Designing a minibinder against a CENP-V/GFA domain protein

The target is a CENP-V/GFA domain-containing protein from Pseudomonadota. The site lies mostly on its strands, with a helix and some loops contributing, and mixes hydrophobic and polar side chains.

Target sequence: MTDAPAIRHGGCLCGAVRYEADWPPEALVLCHCTHCQKQAGSALSVVAALRRDALRIHGTLKTYEDRGTSGQPVWRKFCPECGSPVVTDTPAVEAQGMIFLKAGTLDETADLAPTLHYWTQSAQGWFPFDGQIACQKTQ

Starting design, a helical minibinder of 70 residues: SVEEFRQFFKANPEDPLLLLVLILRRLRAMRSRRERRRFMREVDELADEMSPDNAREVRRFLREMRRRFQ

A model of the two together, with the target as the first chain:
């Protein structure tokens, strides 16, 4: 894939929320933390760390205000109609002019190239980290 | 500088992902391999001031960055 900037489109399952995102993000990350697992209903969440002005959202997201261990808010934003998680935000992320997009909601995902694993200490033991099953062969 | 990231982490100790993204932004802006290696050593020393879980995550990140930017 080229590194040339592009605009990517996505949205929630039902279509009530749509967005445009300038691409590439500053980071495209596989997040293995347990909150991502629960929020995504999956082994992980694919997170695009974007500048806030790179993301344009149409429609209304509902916010679940979660708390970090110190009591700081974590704003988990999702479609109120279908439940698709779209954005995760915090005061620190907002203050840095950034936003975290759930990249699994993009219309086209086959060419995504995540380059960073985050919080692998809670990764599911059955998840293959190299994108191949080579490590399974050594069993 | 690393001091800027120390102050950021002290203000935002719960979410090292944002810290890691900001560190990555800094590494990309550097043009010198020597400069990057020095910065990464300083970030490694900063991890000593973190909780064990955060330090482990930061050090895993640094191992990946050393491979990417060698």
């Amino acid at each position: 894939m080229t590194d040339a900037p592009a605009i990517r489109h996505g949205g929630c399952l039902c279509g009530a929320v749509r967005y445009e995102a300038d691409w590439p993000p500053e980071a495209l990350v596989l997040c293995h933390c347990t909150h991502c697992q629960k929020q995504a209903g999956s082994a992980l969440s694919v997170v695009a760390a974007l500048r806030r002005d790179a993301l344009r959202i149409h429609g209304t997201l509902k916010t679940y205000e979660d708390r970090g261990t110190s009591g700081q808010p974590v704003w988990r934003k999702f479609c109120p109609e279908c439940g698709s998680p779209v954005v995760t935000d915090t005061p620190a992320v907002e203050a840095q002019g950034m936003i975290f997009l759930k990249a699994g909601t993009l219309d086209e995902t086959a060419d995504l190239a995540p380059t960073l694993h985050y919080w692998t200490q809670s990764a599911q033991g059955w998840f293959p980290f190299d994108g191949q099953i080579a490590c399974q062969k050594t069993q | 500088s690393v001091e800027e990231f120390r102050q950021f982490f002290k203000a935002n100790p719960e979410d090292p992902l944002l810290l890691l993204v900001l560190i990555l932004r800094r590494l990309r802006a550097m043009r010198s391999r020597r400069e990057r290696r020095r910065f990464m050593r300083e970030v490694d020393e900063l991890a000593d001031e973190m909780s064990p879980d955060n330090a482990r995550e930061v050090r895993r990140f640094l191992r990946e960055m050393r491979r990417r930017f060698q």

All structures and outcomes here are computed predictions, and none has been tested by experiment. Each round makes substitutions in the best binder so far, called the reference, and they carry forward only if they improve on it.

Q: In round 1, what happens when asparagine 54 goes to methionine and glutamate 57 to leucine, in the binder's fourth helix?

A: The design is predicted to bind worse. Leu57 still rests against the target's Tyr118 and Trp119, but cannot make glutamate's hydrogen bond to the Trp119 backbone. Position 54 loses its faint contact with Trp119, and binder Asp53 its backbone bond to target Gln121. The missing bonds may explain the decline, though neither substitution is isolated.

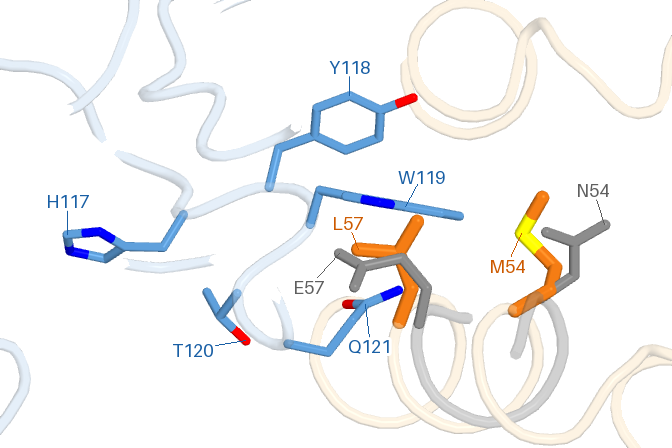
Glutamate 57 to leucine and asparagine 54 to methionine near Tyr118, Trp119 and Gln121, with old side chains gray, new ones orange and target residues blue. Dashes in these pictures mark polar contacts in a single prediction; a bond that most other predictions lack is treated as absent in the text.

Q: What does valine 21 to tyrosine, in the second helix, do in round 2?

A: It is predicted to bind far worse. Val21 sits against the target's Ala49 and Met98, where a large ring probably lacks room. The variant cannot be placed reliably on the target, so its contacts are unknown.

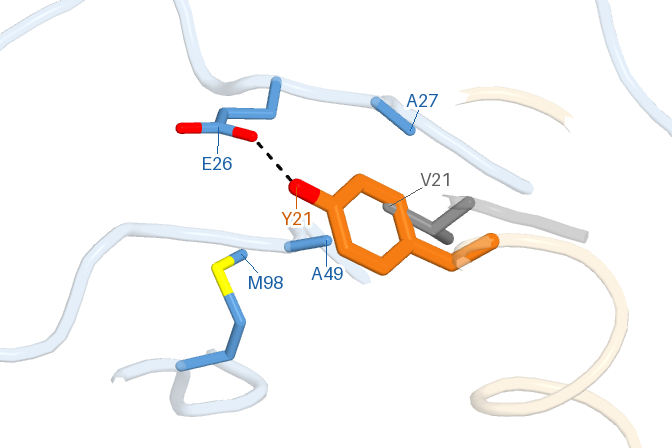
Valine 21 to tyrosine, with target Ala49 and Met98.

Q: Round 3 changes proline 13 to lysine and arginine 60 to glutamine. How does it fare?

A: It is predicted to bind better and becomes the reference. Position 13, in the second helix, has no lasting target contact before or after, and Gln60, in the fourth, keeps arginine's hydrogen bond to target Thr120. Binder Glu57 gains a bond to target Gln121, while binder Glu14 loses contacts with target Gly68 and Ser70. These shifts do not clearly explain the gain.

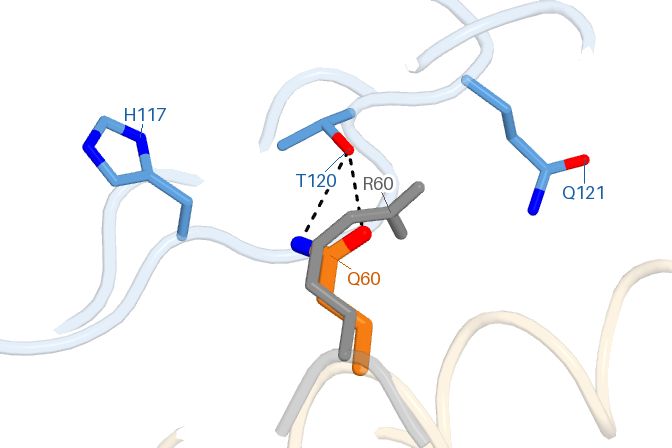
Arginine 60 to glutamine, with target His117, Thr120 and Gln121.

Q: What about glutamine 60 to methionine in round 4?

A: Predicted binding is about the same, so Gln60 stays. Methionine only grazes the target's Thr120, to which glutamine hydrogen bonds, suggesting that this bond contributes little.

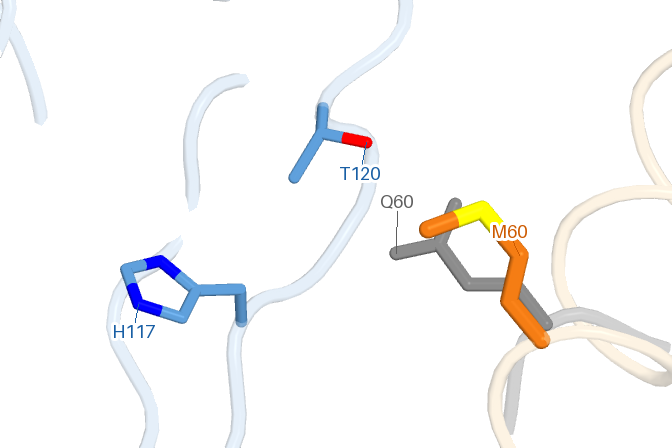
Glutamine 60 to methionine, beside target His117 and Thr120.

Q: How does round 5, glutamate 57 to serine, turn out?

A: The variant is predicted to bind worse. Serine still touches the target's Trp119, but the hydrogen bonds to that residue's backbone and to Gln121 disappear. Binder Leu17 also loses its backbone bond to target Tyr118. Serine is polar but short, so this position seems to need reach as well as a hydrogen bond acceptor.

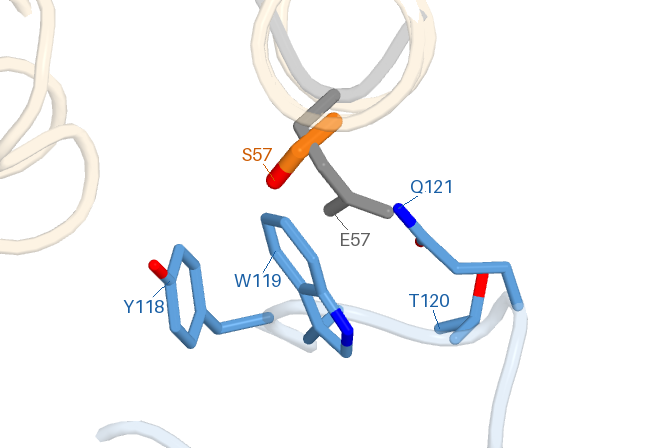
Glutamate 57 to serine, with target Tyr118, Trp119 and Gln121.

Q: Round 6 takes leucine 18 to phenylalanine, in the second helix. What follows?

A: It is predicted to bind worse. The ring keeps leucine's contacts with Ala92, Val93 and Gln96 on the target's helix and also reaches Phe100. Binder Leu17, however, loses Phe100, so the ring may be crowding out a well-placed neighbor.

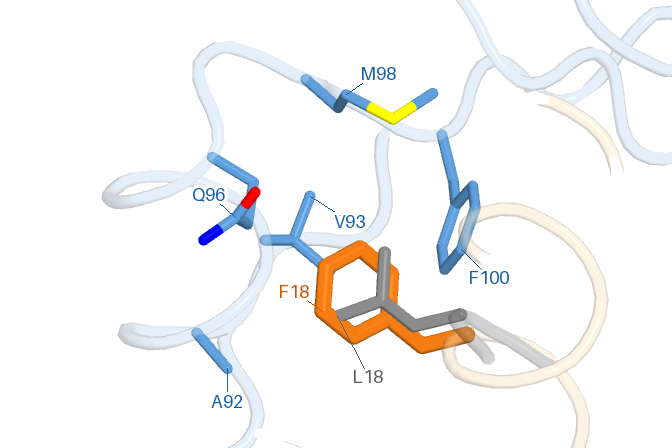
Leucine 18 to phenylalanine, among target Ala92, Val93, Gln96 and Phe100.

Q: And leucine 22 to proline, in round 7?

A: This design is predicted to bind worse. Leu22 lies against the target's Gln96, which proline hardly reaches. Some new contacts form, but the binder's Leu18, Leu20 and Val21 lose target Val93, Tyr118 and Ala49, respectively. Proline lacks the backbone hydrogen that helices rely on, and probably distorts the second helix.

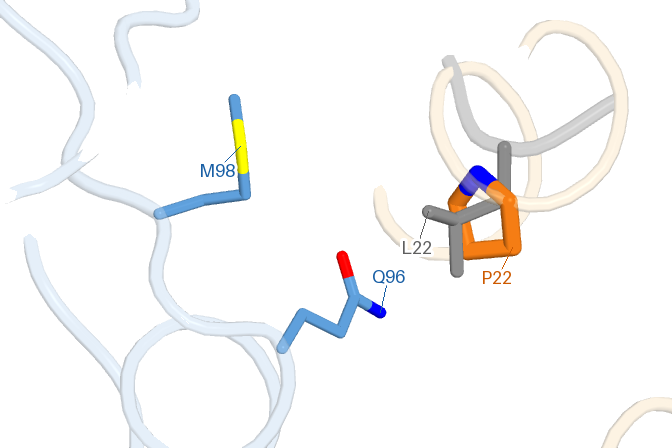
Leucine 22 to proline, with target Gln96 and Met98.

Q: What comes of round 8, leucine 24 to glutamate with phenylalanine 61 to tyrosine?

A: The result is predicted to bind worse. Leu24, in the second helix, brushes the target's Glu26 and Ala27, whereas Glu24 holds no stable contact. Position 61, in the fourth, keeps target Leu116. Repulsion from Glu26 or a hydroxyl in hydrophobic surroundings could be responsible.

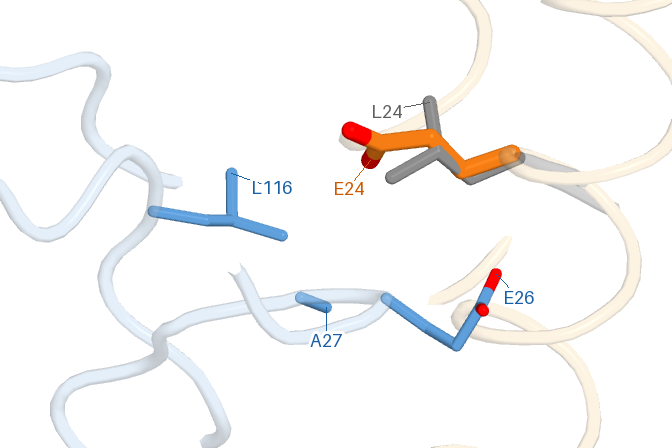
Leucine 24 to glutamate, with target Glu26, Ala27 and Leu116.

Q: What is the effect of arginine 56 to glutamate, in the fourth helix, in round 9?

A: Predicted binding is essentially unchanged, and the reference stands. The target's Gln121 loses its hydrogen bonds to binder Arg56 and the Asp53 backbone, while binder Glu57 gains contact with target Tyr118. These changes may be minor or may offset each other.

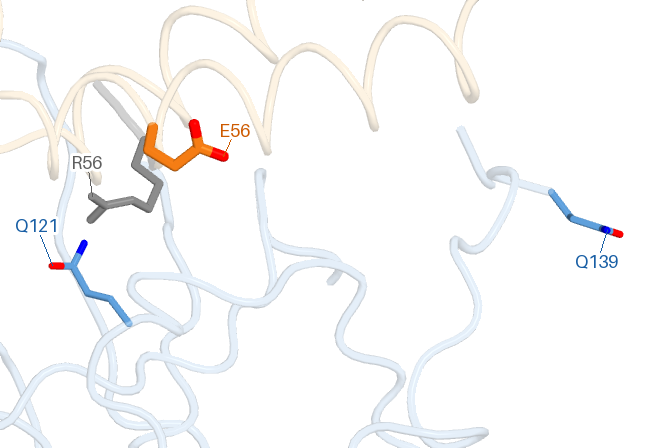
Arginine 56 to glutamate, near target Gln121 and Gln139.

Q: Round 10 changes leucine 18 to serine. How does that compare?

A: It is predicted to bind worse. Serine hydrogen bonds to the target's Thr90 but gives up the packing against Ala92, Val93 and Gln96, and binder Arg25 loses its salt bridge to target Glu26. Together with round 6, this suggests that a medium-sized hydrophobic side chain fits best.

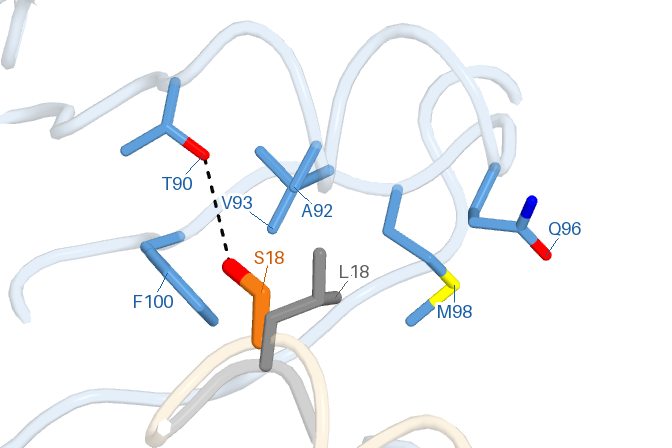
Leucine 18 to serine, with target Thr90, Ala92, Val93 and Gln96.

Q: What does proline 16 to leucine, in the second helix, do in round 11?

A: The design is predicted to bind better and is the new reference. Both side chains lean on the target's Tyr118, which binder Glu57 now touches too. With contacts so similar, the benefit may come from leucine's greater preference for a helix.

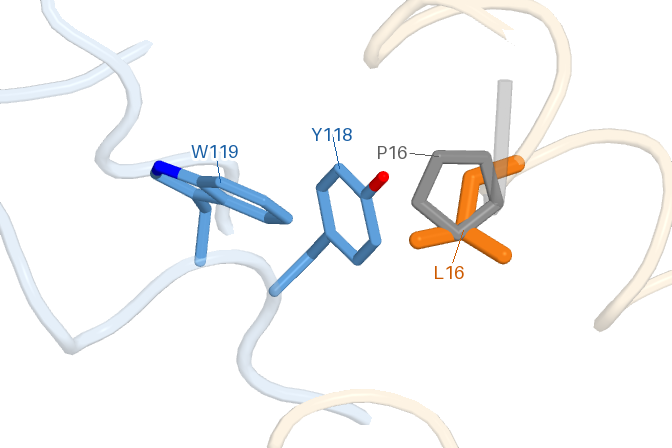
Proline 16 to leucine, beside target Tyr118 and Trp119.

Q: Round 12 combines glutamate 57 to serine with phenylalanine 61 to valine. What is the outcome?

A: It is predicted to bind far worse. Ser57 loses the packing against target Tyr118 and Trp119 and the bond to the Trp119 backbone. Val61 still meets target Leu116, but the binder's Asp53 and Arg68 lose hydrogen bonds to target Gln121 and Thr115, as if the fourth helix loosens. Serine alone costs less in round 5, so valine probably adds harm, although the references differ.

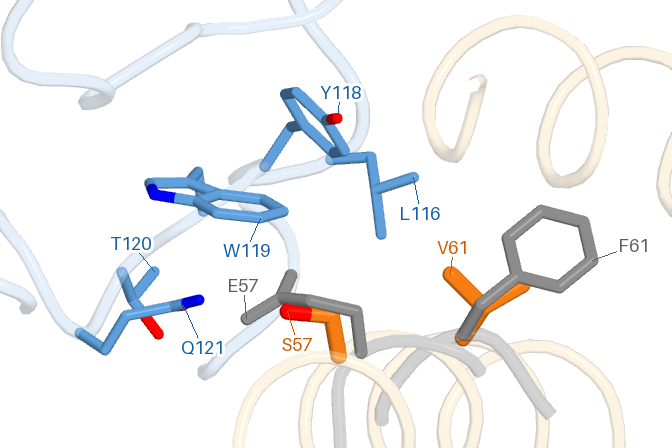
Glutamate 57 to serine and phenylalanine 61 to valine, with target Leu116, Tyr118 and Trp119.

Q: How about leucine 17 to tryptophan with arginine 67 to glutamine, in round 13?

A: This variant is predicted to bind far worse. Trp17 keeps leucine's contacts with the target's Val29, Phe100 and Tyr118 and adds Val47, but loses the backbone hydrogen bond to Tyr118. Position 67, in the fourth helix, gives up only a glancing contact with target Gln132. Tryptophan's bulk may displace the second helix, but its effect is not isolated.

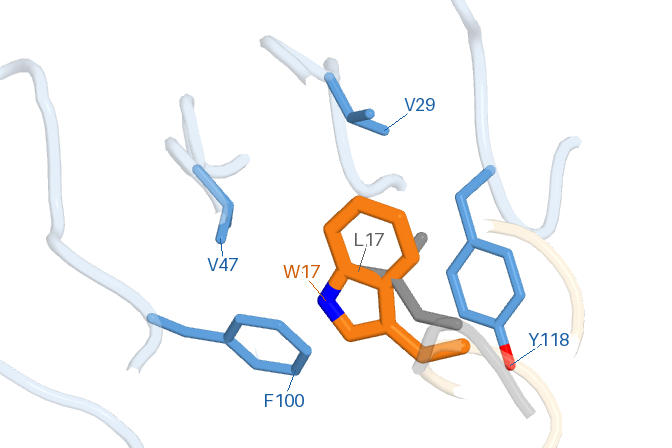
Leucine 17 to tryptophan, among target Val29, Val47, Phe100 and Tyr118.

Q: In round 14, what follows from phenylalanine 8 to arginine and methionine 65 to tyrosine?

A: The design is predicted to bind worse. In the first helix, Phe8 covers the target's Ala92 and Gln96, while Arg8 retains only Gln96. In the fourth, position 65 loses a light touch on target Leu116. Reduced hydrophobic contact at either place could matter.

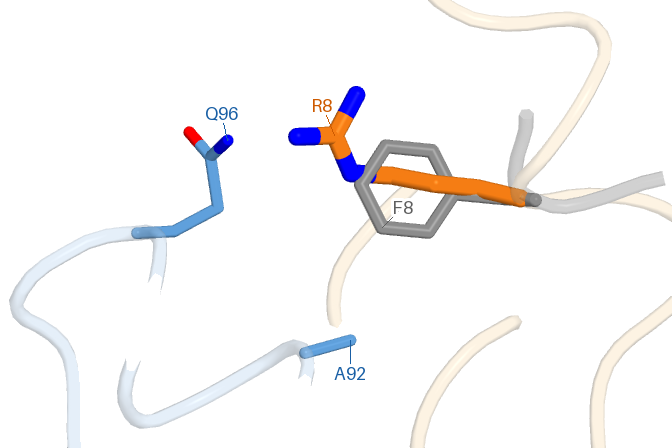
Phenylalanine 8 to arginine, with target Ala92 and Gln96.

Q: Round 15 pairs phenylalanine 8 to tyrosine with arginine 56 to glutamate. How does it do?

A: It is predicted to bind better, and both substitutions enter the reference. Glu56 settles against the target's Gln121, which arginine only skims in the preceding reference. Yet Tyr8 touches target Ala92 and Gln96 less than phenylalanine does, and binder Leu16 loses target Tyr118. Glu56 alone is neutral on an earlier reference, so the source of the gain is unclear.

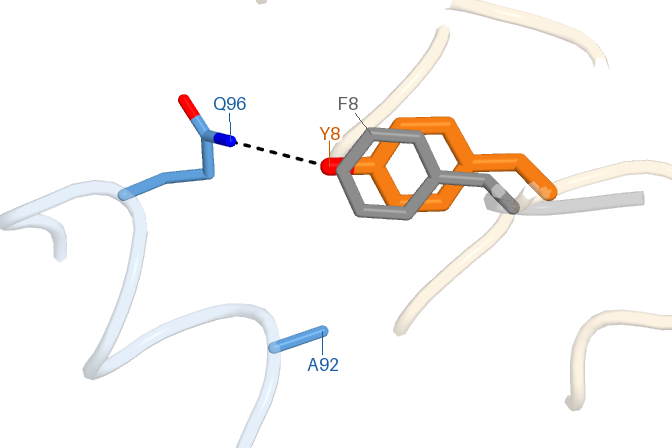
Phenylalanine 8 to tyrosine, with target Ala92 and Gln96.

Q: What happens in round 16, with leucine 22 to histidine and phenylalanine 61 to tyrosine?

A: The variant is predicted to bind far worse. His22 loses leucine's contact with target Gln96, while Tyr61 stays on target Leu116. Despite gains elsewhere, binder Lys13 loses the target's Cys33, Tyr118 and Trp119, which it engages in the current reference. Both substitutions add polarity where hydrophobic side chains meet the target, and either could be costly.

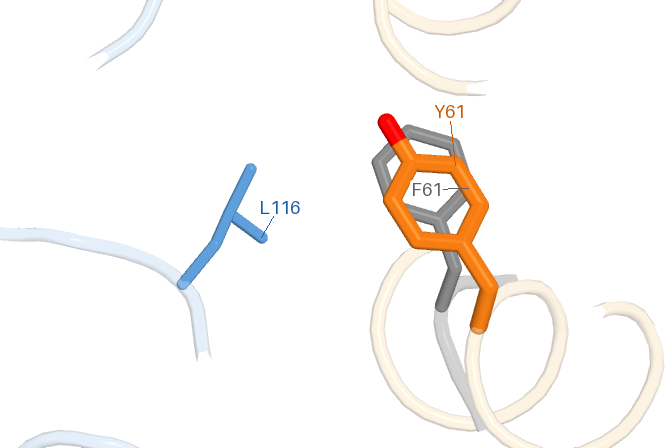
Phenylalanine 61 to tyrosine, beside target Leu116.

Q: What does glutamate 14 to alanine, in the second helix, do in round 17?

A: It is predicted to bind worse. In the reference, Glu14 lies against the target's Val74 and forms a salt bridge with Arg76, whereas the short, uncharged alanine merely brushes Ser70. Binder Lys13 again loses its contacts, suggesting that the charge pair helps position this end of the helix.

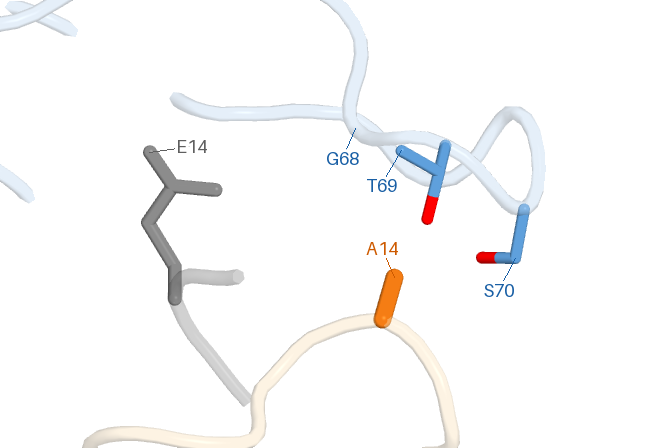
Glutamate 14 to alanine near target Gly68, Thr69 and Ser70, with the old binder laid onto the new pose.

The best design is the one from round 15, predicted to bind far better than the start, with a confidently modelled interface. It carries phenylalanine 8 to tyrosine, proline 13 to lysine, proline 16 to leucine, arginine 56 to glutamate and arginine 60 to glutamine.

Final sequence: SVEEFRQYFKANKEDLLLLLVLILRRLRAMRSRRERRRFMREVDELADEMSPDNAEEVRQFLREMRRRFQ

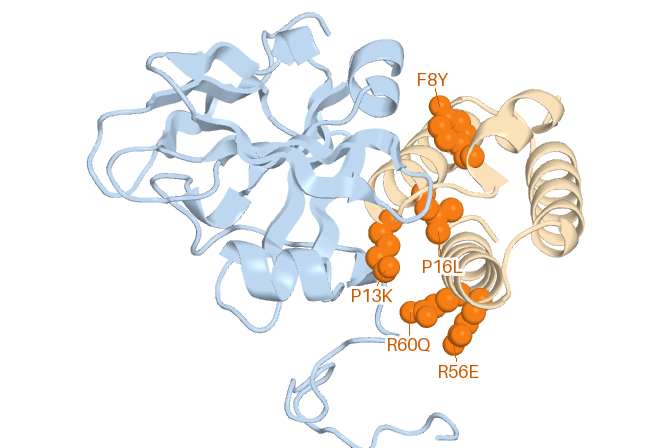
The final complex, with the target pale blue, the binder pale orange and side chains that differ from the start as orange spheres.

Against this target, the predictions favor a second helix with moderately sized hydrophobic side chains: Leu17 on the target's Val29, Phe100 and Tyr118, Leu18 and Leu22 on its helix around Gln96, and Val21 on its Ala49. Charged residues flank this patch, with binder Glu14 pairing with target Arg76 and binder Arg25 with target Glu26.

On the binder's fourth helix, they favor a long hydrogen bond acceptor, Glu57, reaching the target's Trp119 backbone. Binder Phe61 on target Leu116 also seems worth keeping, although it is only ever changed alongside another residue, while positions 56 and 60 are more tolerant. The predictions argue against large rings at binder positions 18 and 21, and probably 17, against proline in the second helix, and against shortening the side chains at 14, 18 or 57.